Student: The target is a bacterial DUF3811 domain-containing protein, or possibly one domain of it: MTRLTNLTAAEKKFLDEAVAAAERVSGKKLNQQNRHIVLNRARAQIESQRHADRQRALHDEERQQADFTWSRPRAPRR

The starting binder is an antibody Fv: VH: QVQLVQSGAEVKKPGSSVKVSCKASGYTFYYHDTEWVRQAPGQGLEWMGIISLEDPILDYNQRFKGRVTITADESTSTAYMELSSLRSEDTAVYYCARVSMGSKMGLDLWGQGTLVTVSS VL: DIVMTQTPLSLSVTPGQPASISCRSSQSLQLLEGLNLLHWYLQKPGQSPQLLIYEASNRFSGVPDRFSGSGSGTDFTLKISRVEAEDVGVYYCMQNYDFPFTFGQGTKLEIK

The predicted pose of the binder on its target:
């Protein structure tokens, strides 16, 4: 299973910004291990966002199908 | 099943080398760093080195002064640690361990350990 | 090298009583606000080490809630609110802030 494939331009920029932001907070250039940690956390955020986007798309499709089913009038009497 | 299985115990003579294998199963080996840690009899844990395929990273504890070589074979999901110019003080249990990635950064999976005994 | 110092090195506890183990690092392990690269392991007799606490304060999956971690920067504490017989073993703190990664000396916990 590929963790992160076909990174978008926005995702690549997000990774670059994660490193830059950590350097601003720490006041120094990250060592190799610190950079590795920051990138791993940022990659996890990208994966979480990709997962959420897939779930949202599936739910929107299910709702569109349900709306089509409910479009027929039904007026039950008690 | 998620596990690390190490090669069996070895008895070695001073001056020789040992190569310990660590086979990963149940997870995507490429995305997890593998670290090596040893423990001499009655002693604490000593970090030896790390291999990361994704970033990549390969680094060793300088205490071993180039005697340690860590490699990995992605096609078999197996990491290796070779320690050369063995001495009696290298007698220890050698562990491989997986780094948890993402929001978890500890060594969350450990091999069973490999006893290496160095004696004349 | 970052030196990790544990105190005490040995601890004998009556079952049901609390235990506390200190770990100090020779330099800050804080990478970001709320992110300390300090982890706790337990090695039970005859077993491989197992992860208890990651990033100073997060319990690993399956670890009982009587275990807790706290601290930041250079001072960290592992607490066991009520020691049980199964908690016997050696506890290690470990930093993965910078190479080489280093462990504390270990704290042996025994039951009185």
């Amino acid at each position: 299973m590929t963790r992160l494939t076909n990174l978008t331009a926005a995702e690549k920029k997000f990774l670059d910004e994660a490193v830059a932001a950590a350097e601003r907070v720490s006041g120094k250039k990250l060592n190799q291990q610190n950079r590795h940690i920051v990138l791993n956390r940022a990659r996890a955020q990208i994966e979480s966002q990709r997962h959420a986007d897939r779930q949202r798309a599936l739910h929107d499709e299910e709702r569109q199908q349900a709306d089509f089913t409910w479009s027929r009038p039904r007026a039950p009497r008690r | 099943q998620v596990q690390l299985v190490q090669s069996g115990a070895e008895v070695k003579k001073p001056g020789s080398s040992v190569k310990v294998s660590c086979k990963a199963s149940g997870y995507t080996f490429y995305y997890h760093d593998t670290e090596w840690v040893r423990q001499a009899p009655g002693q604490g844990l000593e970090w030896m080195g790390i291999i990361s395929l994704e970033d990549p990273i390969l680094d060793y504890n300088q205490r071993f002064k180039g005697r340690v070589t860590i490699t990995a074979d992605e096609s078999t999901s197996t990491a290796y640690m070779e320690l050369s110019s063995l001495r009696s003080e290298d007698t220890a249990v050698y562990y491989c361990a997986r780094v948890s990635m993402g929001s978890k950064m500890g060594l969350d999976l450990w091999g069973q350990g490999t006893l290496v005994t160095v004696s004349s | 090298d970052i030196v990790m110092t544990q105190t005490p090195l040995s601890l004998s506890v009556t079952p049901g009583q609390p235990a506390s183990i200190s770990c100090r690092s020779s330099q800050s392990l804080q990478l970001l606000e709320g992110l300390n690269l300090l982890h706790w392991y337990l090695q039970k007799p005859g077993q491989s080490p197992q992860l208890l606490i990651y990033e100073a304060s997060n319990r690993f999956s399956g670890v009982p809630d009587r275990f807790s971690g706290s601290g930041s920067g250079t001072d960290f504490t592992l607490k066991i609110s009520r020691v049980e017989a199964e908690d016997v073993g050696v506890y290690y703190c470990m930093q993965n802030y910078d190479f080489p990664f280093t462990f504390g000396q270990g704290t042996k916990l025994e039951i009185k």

Where do they meet?

Tutor: Mostly along a helical stretch of the target from Q32 to R43, with further contacts at A22 and the N-terminal loop. The heavy chain covers R3, H36 and R43, while the light chain lies against Q33, N34, I37 and R41. These structures are predictions, and every shift in binding is a computer model's assessment of them, with nothing measured. Binder residues carry H: or L: and are numbered sequentially along each chain; residues without a prefix are the target's.

Student: What does H:D33Y do?

Tutor: H:D33, in CDR-H1, rests against H36 and hydrogen-bonds to it. The mutant is predicted to bind worse. Its pose is too uncertain to describe, but tyrosine may be a poor substitute for a short acidic partner to the histidine.

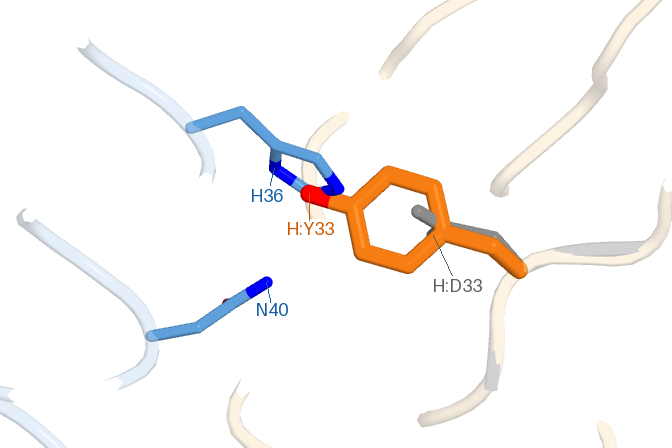
H:D33Y laid onto the earlier pose near H36 and N40, with the old side chain gray, the new one orange and target residues blue. Here and below, any dashes link polar atoms that lie close in one sampled model; the text counts only contacts that most of the models share.

Student: And L:L31D?

Tutor: This CDR-L1 leucine sits against N34, I37 and V38. Computed binding goes down sharply. No reliable pose emerges, though a charge beside the nonpolar I37 and V38 would probably shed water without finding a partner.

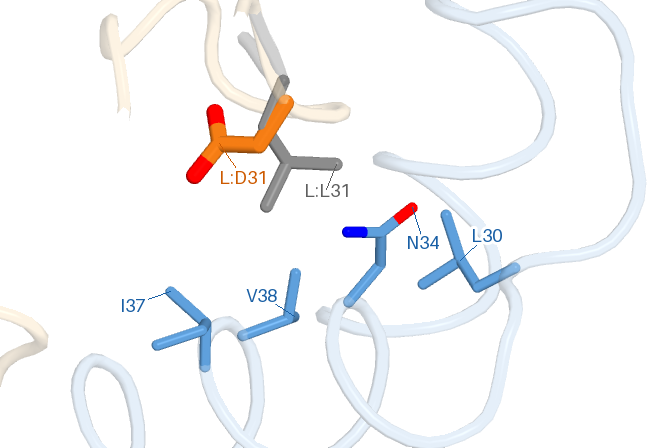
L:L31D laid onto the earlier pose, with target L30, N34, I37 and V38.

Student: What about H:M105S together with L:E33P?

Tutor: H:M105, in CDR-H3, touches I37, while L:E33, in CDR-L1, has no consistent contact. Predicted affinity is much higher, and this becomes the working design. The serine only grazes I37, the proline and neighbouring L:L32 meet V25, and L:Y97 gains a backbone hydrogen bond to N31. Proline may steady the loop against a nonpolar patch, but the changes come together, so neither can take the credit alone.

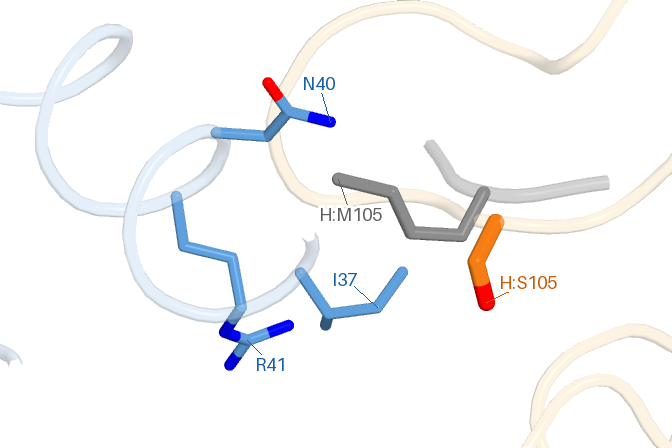
H:M105S with target I37, N40 and R41.

Student: From there, what happens with H:E54I?

Tutor: H:E54, in CDR-H2, forms a salt bridge with R3 in the starting design but now lies against R43. Predicted binding is improved, so the change joins the working design. Isoleucine also contacts R43, and perhaps suits the hydrocarbon part of that arginine better than glutamate does.

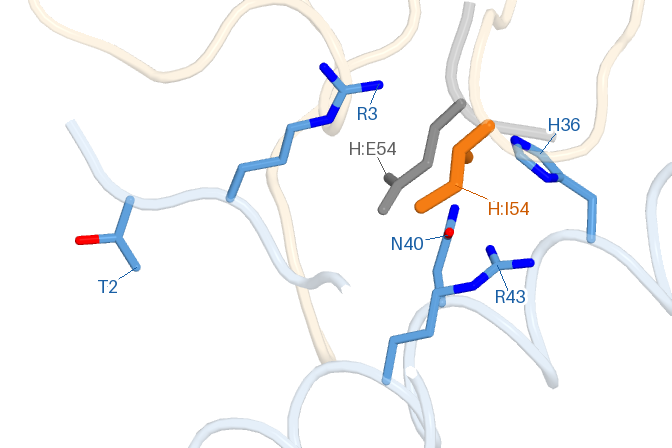
H:E54I among target T2, R3, H36, N40 and R43.

Student: How does H:I57V fare with L:F101Y?

Tutor: H:I57, in CDR-H2, spans Q32 and H36, and L:F101, in CDR-L3, leans on Q33. The modelled interaction gets much weaker. Valine reaches only H36, the tyrosine has no lasting contact, and L:Y97 loses hydrogen bonds to K28 and N31 along with its packing against N34. Even small differences in shape seem to unsettle this region, though either change could be responsible.

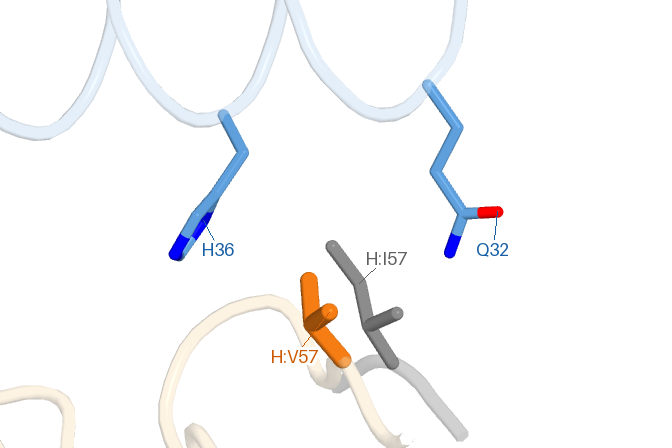
H:I57V beside target Q32 and H36.

Student: What does H:S103D do?

Tutor: H:S103, in CDR-H3, makes a backbone hydrogen bond with R41. Predicted binding is essentially unchanged, so serine stays. Aspartate rests against R41 without forming a salt bridge, which may be why the opposite charge brings no advantage.

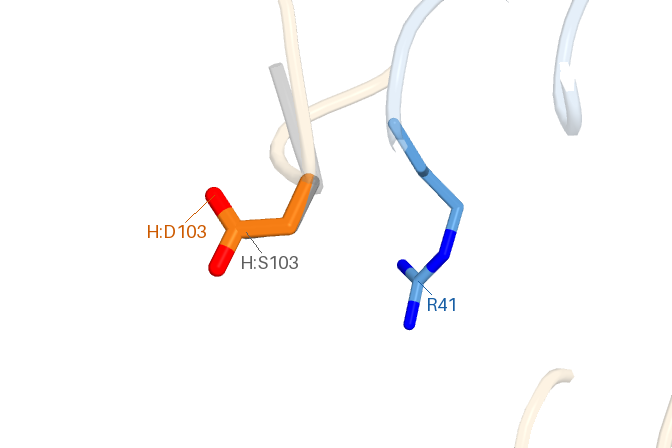
H:S103D beside target R41.

Student: Suppose H:I57V is paired with L:F101L.

Tutor: Again the isoleucine touches Q32 and H36, and the phenylalanine Q33. This mutant is predicted to bind worse than the working design. Valine gives up Q32, leucine hardly reaches Q33, and L:L31 loses I37. Since the drop is smaller than with L:F101Y, leucine seems better tolerated than tyrosine, perhaps because it has no hydroxyl to accommodate. The valine's own cost remains unknown.

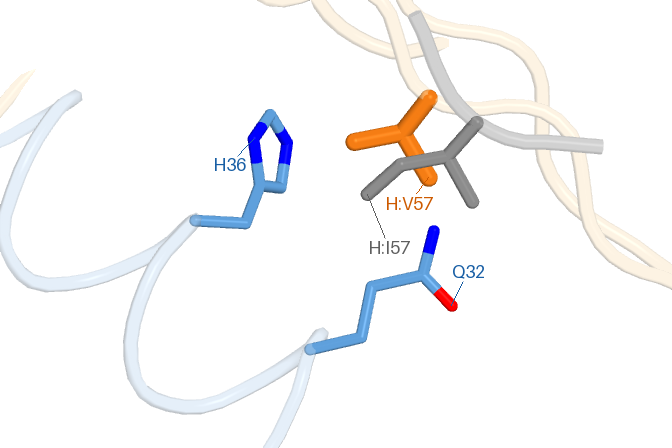
H:I57V with target Q32 and H36.

Student: What about H:D33L with H:D55Q?

Tutor: Both aspartates touch and hydrogen-bond to H36, and H:D55, in CDR-H2, also forms a salt bridge with R43. Predicted affinity is far lower. Leucine still touches H36 and glutamine still hydrogen-bonds to it, but the salt bridge disappears and the pose shifts. Contacts form with target M1, L30 and V38, while H:Y30 leaves R3, H:I54 leaves R43 and H:I57 leaves H36. Together, the acids probably hold the heavy chain in position.

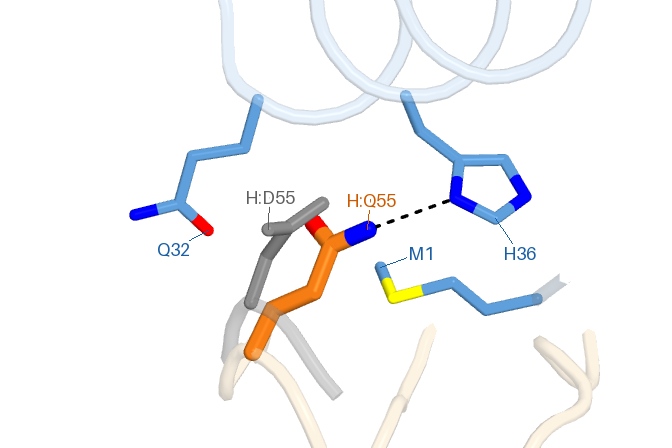
H:D55Q with target M1, Q32 and H36, the old binder laid onto the new pose.

Student: And H:I54W?

Tutor: The isoleucine lies against R43. Computed binding stays about level, and the working design keeps H:I54. Tryptophan spreads across target L4, H36, L39, N40 and R43, and backbone hydrogen bonds appear nearby. However, the salt bridge from H:D55 to R43 goes, as does the bond from L:Y97 to N31, so gains and losses may cancel.

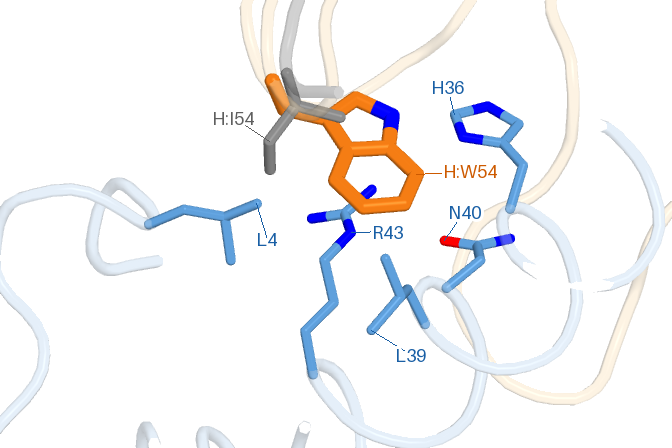
H:I54W among target L4, H36, L39, N40 and R43.

Student: How do L:L37R and L:D98R behave together?

Tutor: L:L37, in CDR-L1, contacts I37, and L:D98, in CDR-L3, hydrogen-bonds to N31. Predicted binding is greatly reduced. L:R37 still meets I37, but L:R98 only brushes N31. L:Y97 loses its backbone bonds to N31 and N34, and L:F99 parts from Q32. Long, positive side chains plausibly fit badly on this arginine-rich target, though their separate effects are unresolved.

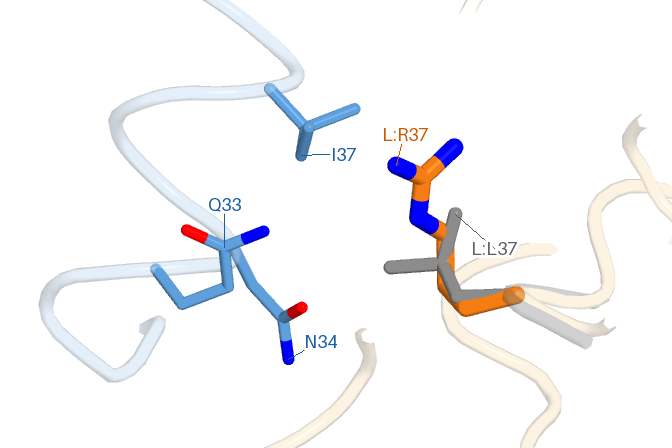
L:L37R near target Q33, N34 and I37.

Student: What happens with H:D55E?

Tutor: The aspartate links H36 and R43. Predicted affinity is about the same, so it stays. Glutamate preserves the hydrogen bond, packing and salt bridge, and adds a salt bridge to R35. Either acid appears adequate, with the added pairing perhaps offset by the cost of ordering a longer side chain.

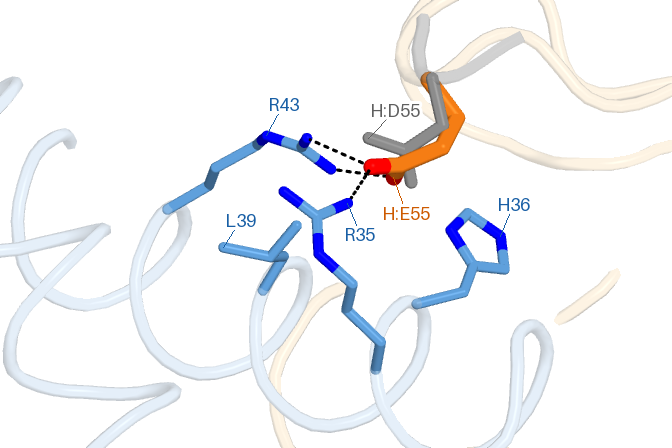
H:D55E with target R35, H36, L39 and R43.

Student: And L:Q30G?

Tutor: This CDR-L1 glutamine has no regular partner on the target. The modelled interaction is about as strong as before, and the change is set aside. Glycine has no partner either, suggesting that this side chain matters little. H:Y31 loses its packing against R3, for no evident reason.

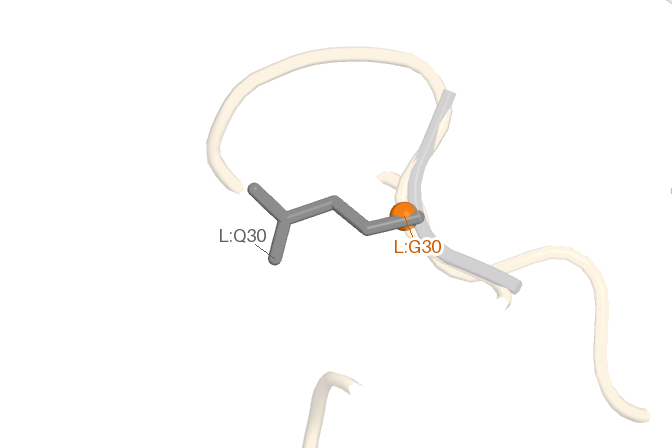
L:Q30G, with no target residue close enough to draw.

Student: What does H:S105F do?

Tutor: The serine just skims I37. Computed binding holds roughly steady, so serine remains. Phenylalanine finds no consistent contact here, so its added surface apparently goes unused.

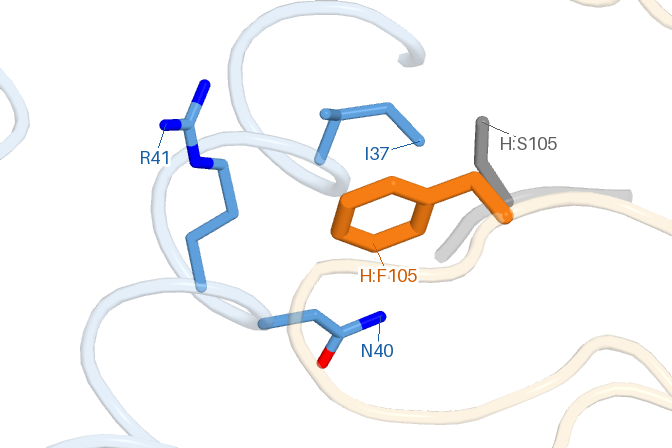
H:S105F with target I37, N40 and R41.

Student: What about H:Y30W with H:I54E?

Tutor: H:Y30, in CDR-H1, rests on R3, and H:I54 on R43. The pair is predicted to bind worse. Tryptophan touches T2 instead, and glutamate turns to R3. Because isoleucine already outperforms glutamate as a single change, that reversal could explain the loss, leaving the tryptophan's effect unclear.

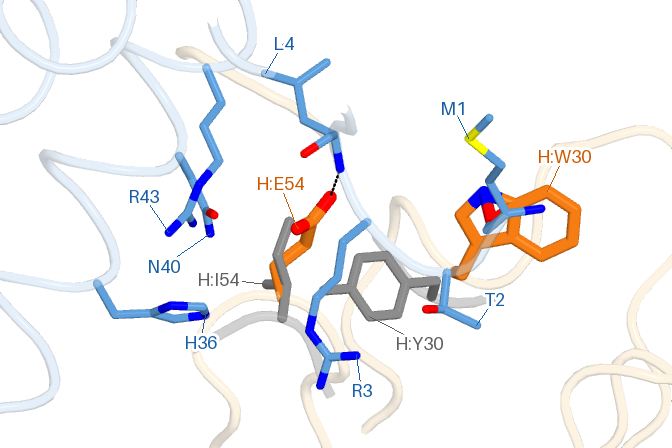
H:I54E and H:Y30W with target M1, T2, R3, L4, H36, N40 and R43.

Student: And H:Y30F by itself?

Tutor: The tyrosine's contact is with R3. Predicted binding is effectively unchanged, and tyrosine is retained. Phenylalanine also lies against R3, which suggests that the hydroxyl is dispensable.

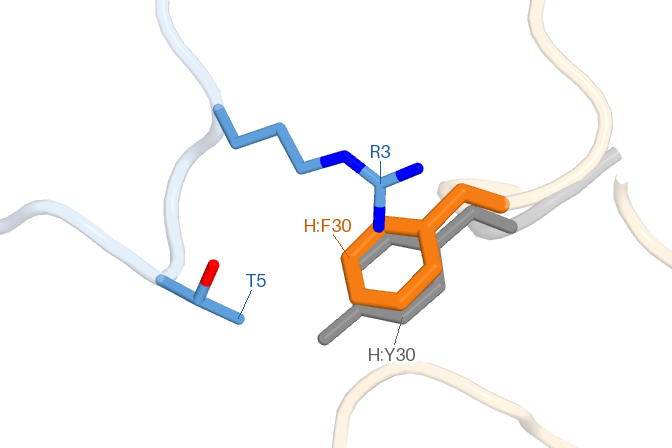
H:Y30F near target R3 and T5.

Student: How does H:S103D fare alongside L:F99V?

Tutor: H:S103 has its backbone bond to R41, and L:F99, in CDR-L3, covers Q32 and Q33. Computed binding goes down. Aspartate scarcely reaches R41 and A44, and valine makes no stable contact. H:D59 gains a hydrogen bond to Q32, while L:Y97 loses its bond to N31. As H:S103D alone is about neutral, L:F99V is the likelier cause, presumably being too short to cover the glutamines.

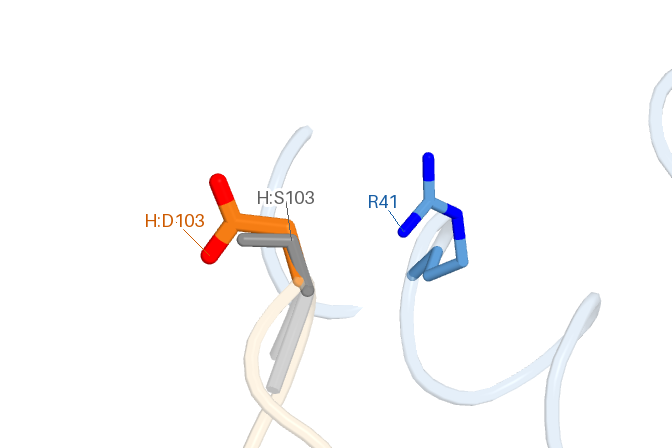
H:S103D with target R41.

Student: What about H:G26W with H:S105F?

Tutor: H:G26, in CDR-H1, has no persistent target contact, and H:S105 grazes I37. Predicted affinity is much the same, so neither change is kept. Tryptophan stays clear of the target. This time phenylalanine meets I37, N40 and R41, but the salt bridge from L:E55 to R41 is lost, possibly cancelling any benefit.

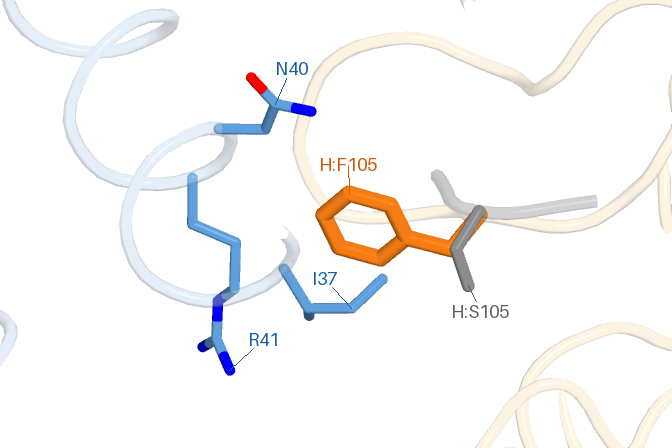
H:S105F beside target I37, N40 and R41.

Student: Which design ranks highest overall?

Tutor: The one carrying H:E54I, H:M105S and L:E33P. It is predicted to bind far better than the start, with moderate confidence in the modelled interface. Its sequence is: VH: QVQLVQSGAEVKKPGSSVKVSCKASGYTFYYHDTEWVRQAPGQGLEWMGIISLIDPILDYNQRFKGRVTITADESTSTAYMELSSLRSEDTAVYYCARVSMGSKSGLDLWGQGTLVTVSS VL: DIVMTQTPLSLSVTPGQPASISCRSSQSLQLLPGLNLLHWYLQKPGQSPQLLIYEASNRFSGVPDRFSGSGSGTDFTLKISRVEAEDVGVYYCMQNYDFPFTFGQGTKLEIK

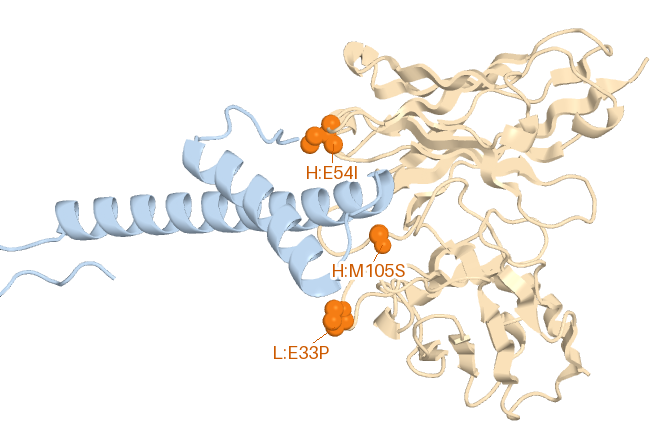
The whole final complex, with the target pale blue, the binder pale orange and side chains that differ from the start as orange spheres.

Student: So what does this target want from a binder?

Tutor: On the heavy chain, the predictions favor acids around H36 and R43: aspartate at H:33, and aspartate or glutamate at H:55. Beside them, H:54 does better with isoleucine or tryptophan than with glutamate, so a nearby arginine does not automatically call for an acid.

On the light chain, they favor nonpolar L:L31 against N34 and I37, and phenylalanines at L:99 and L:101 over Q32 and Q33. Proline at L:33, facing V25, is favored in combination with serine at H:105, although phenylalanine is tolerated at H:105 too. H:I57, L:L37 and L:D98 look worth keeping, but the evidence for them, as for the light-chain phenylalanines, comes from paired changes.

The predictions argue against putting an acid at L:31, introducing arginines together at L:37 and L:98, removing the acids around H36, or shortening the side chains over Q32 and Q33. Extra bulk at H:54 or H:105 brings no computed gain, and the contacts it adds can come with the loss of an existing salt bridge.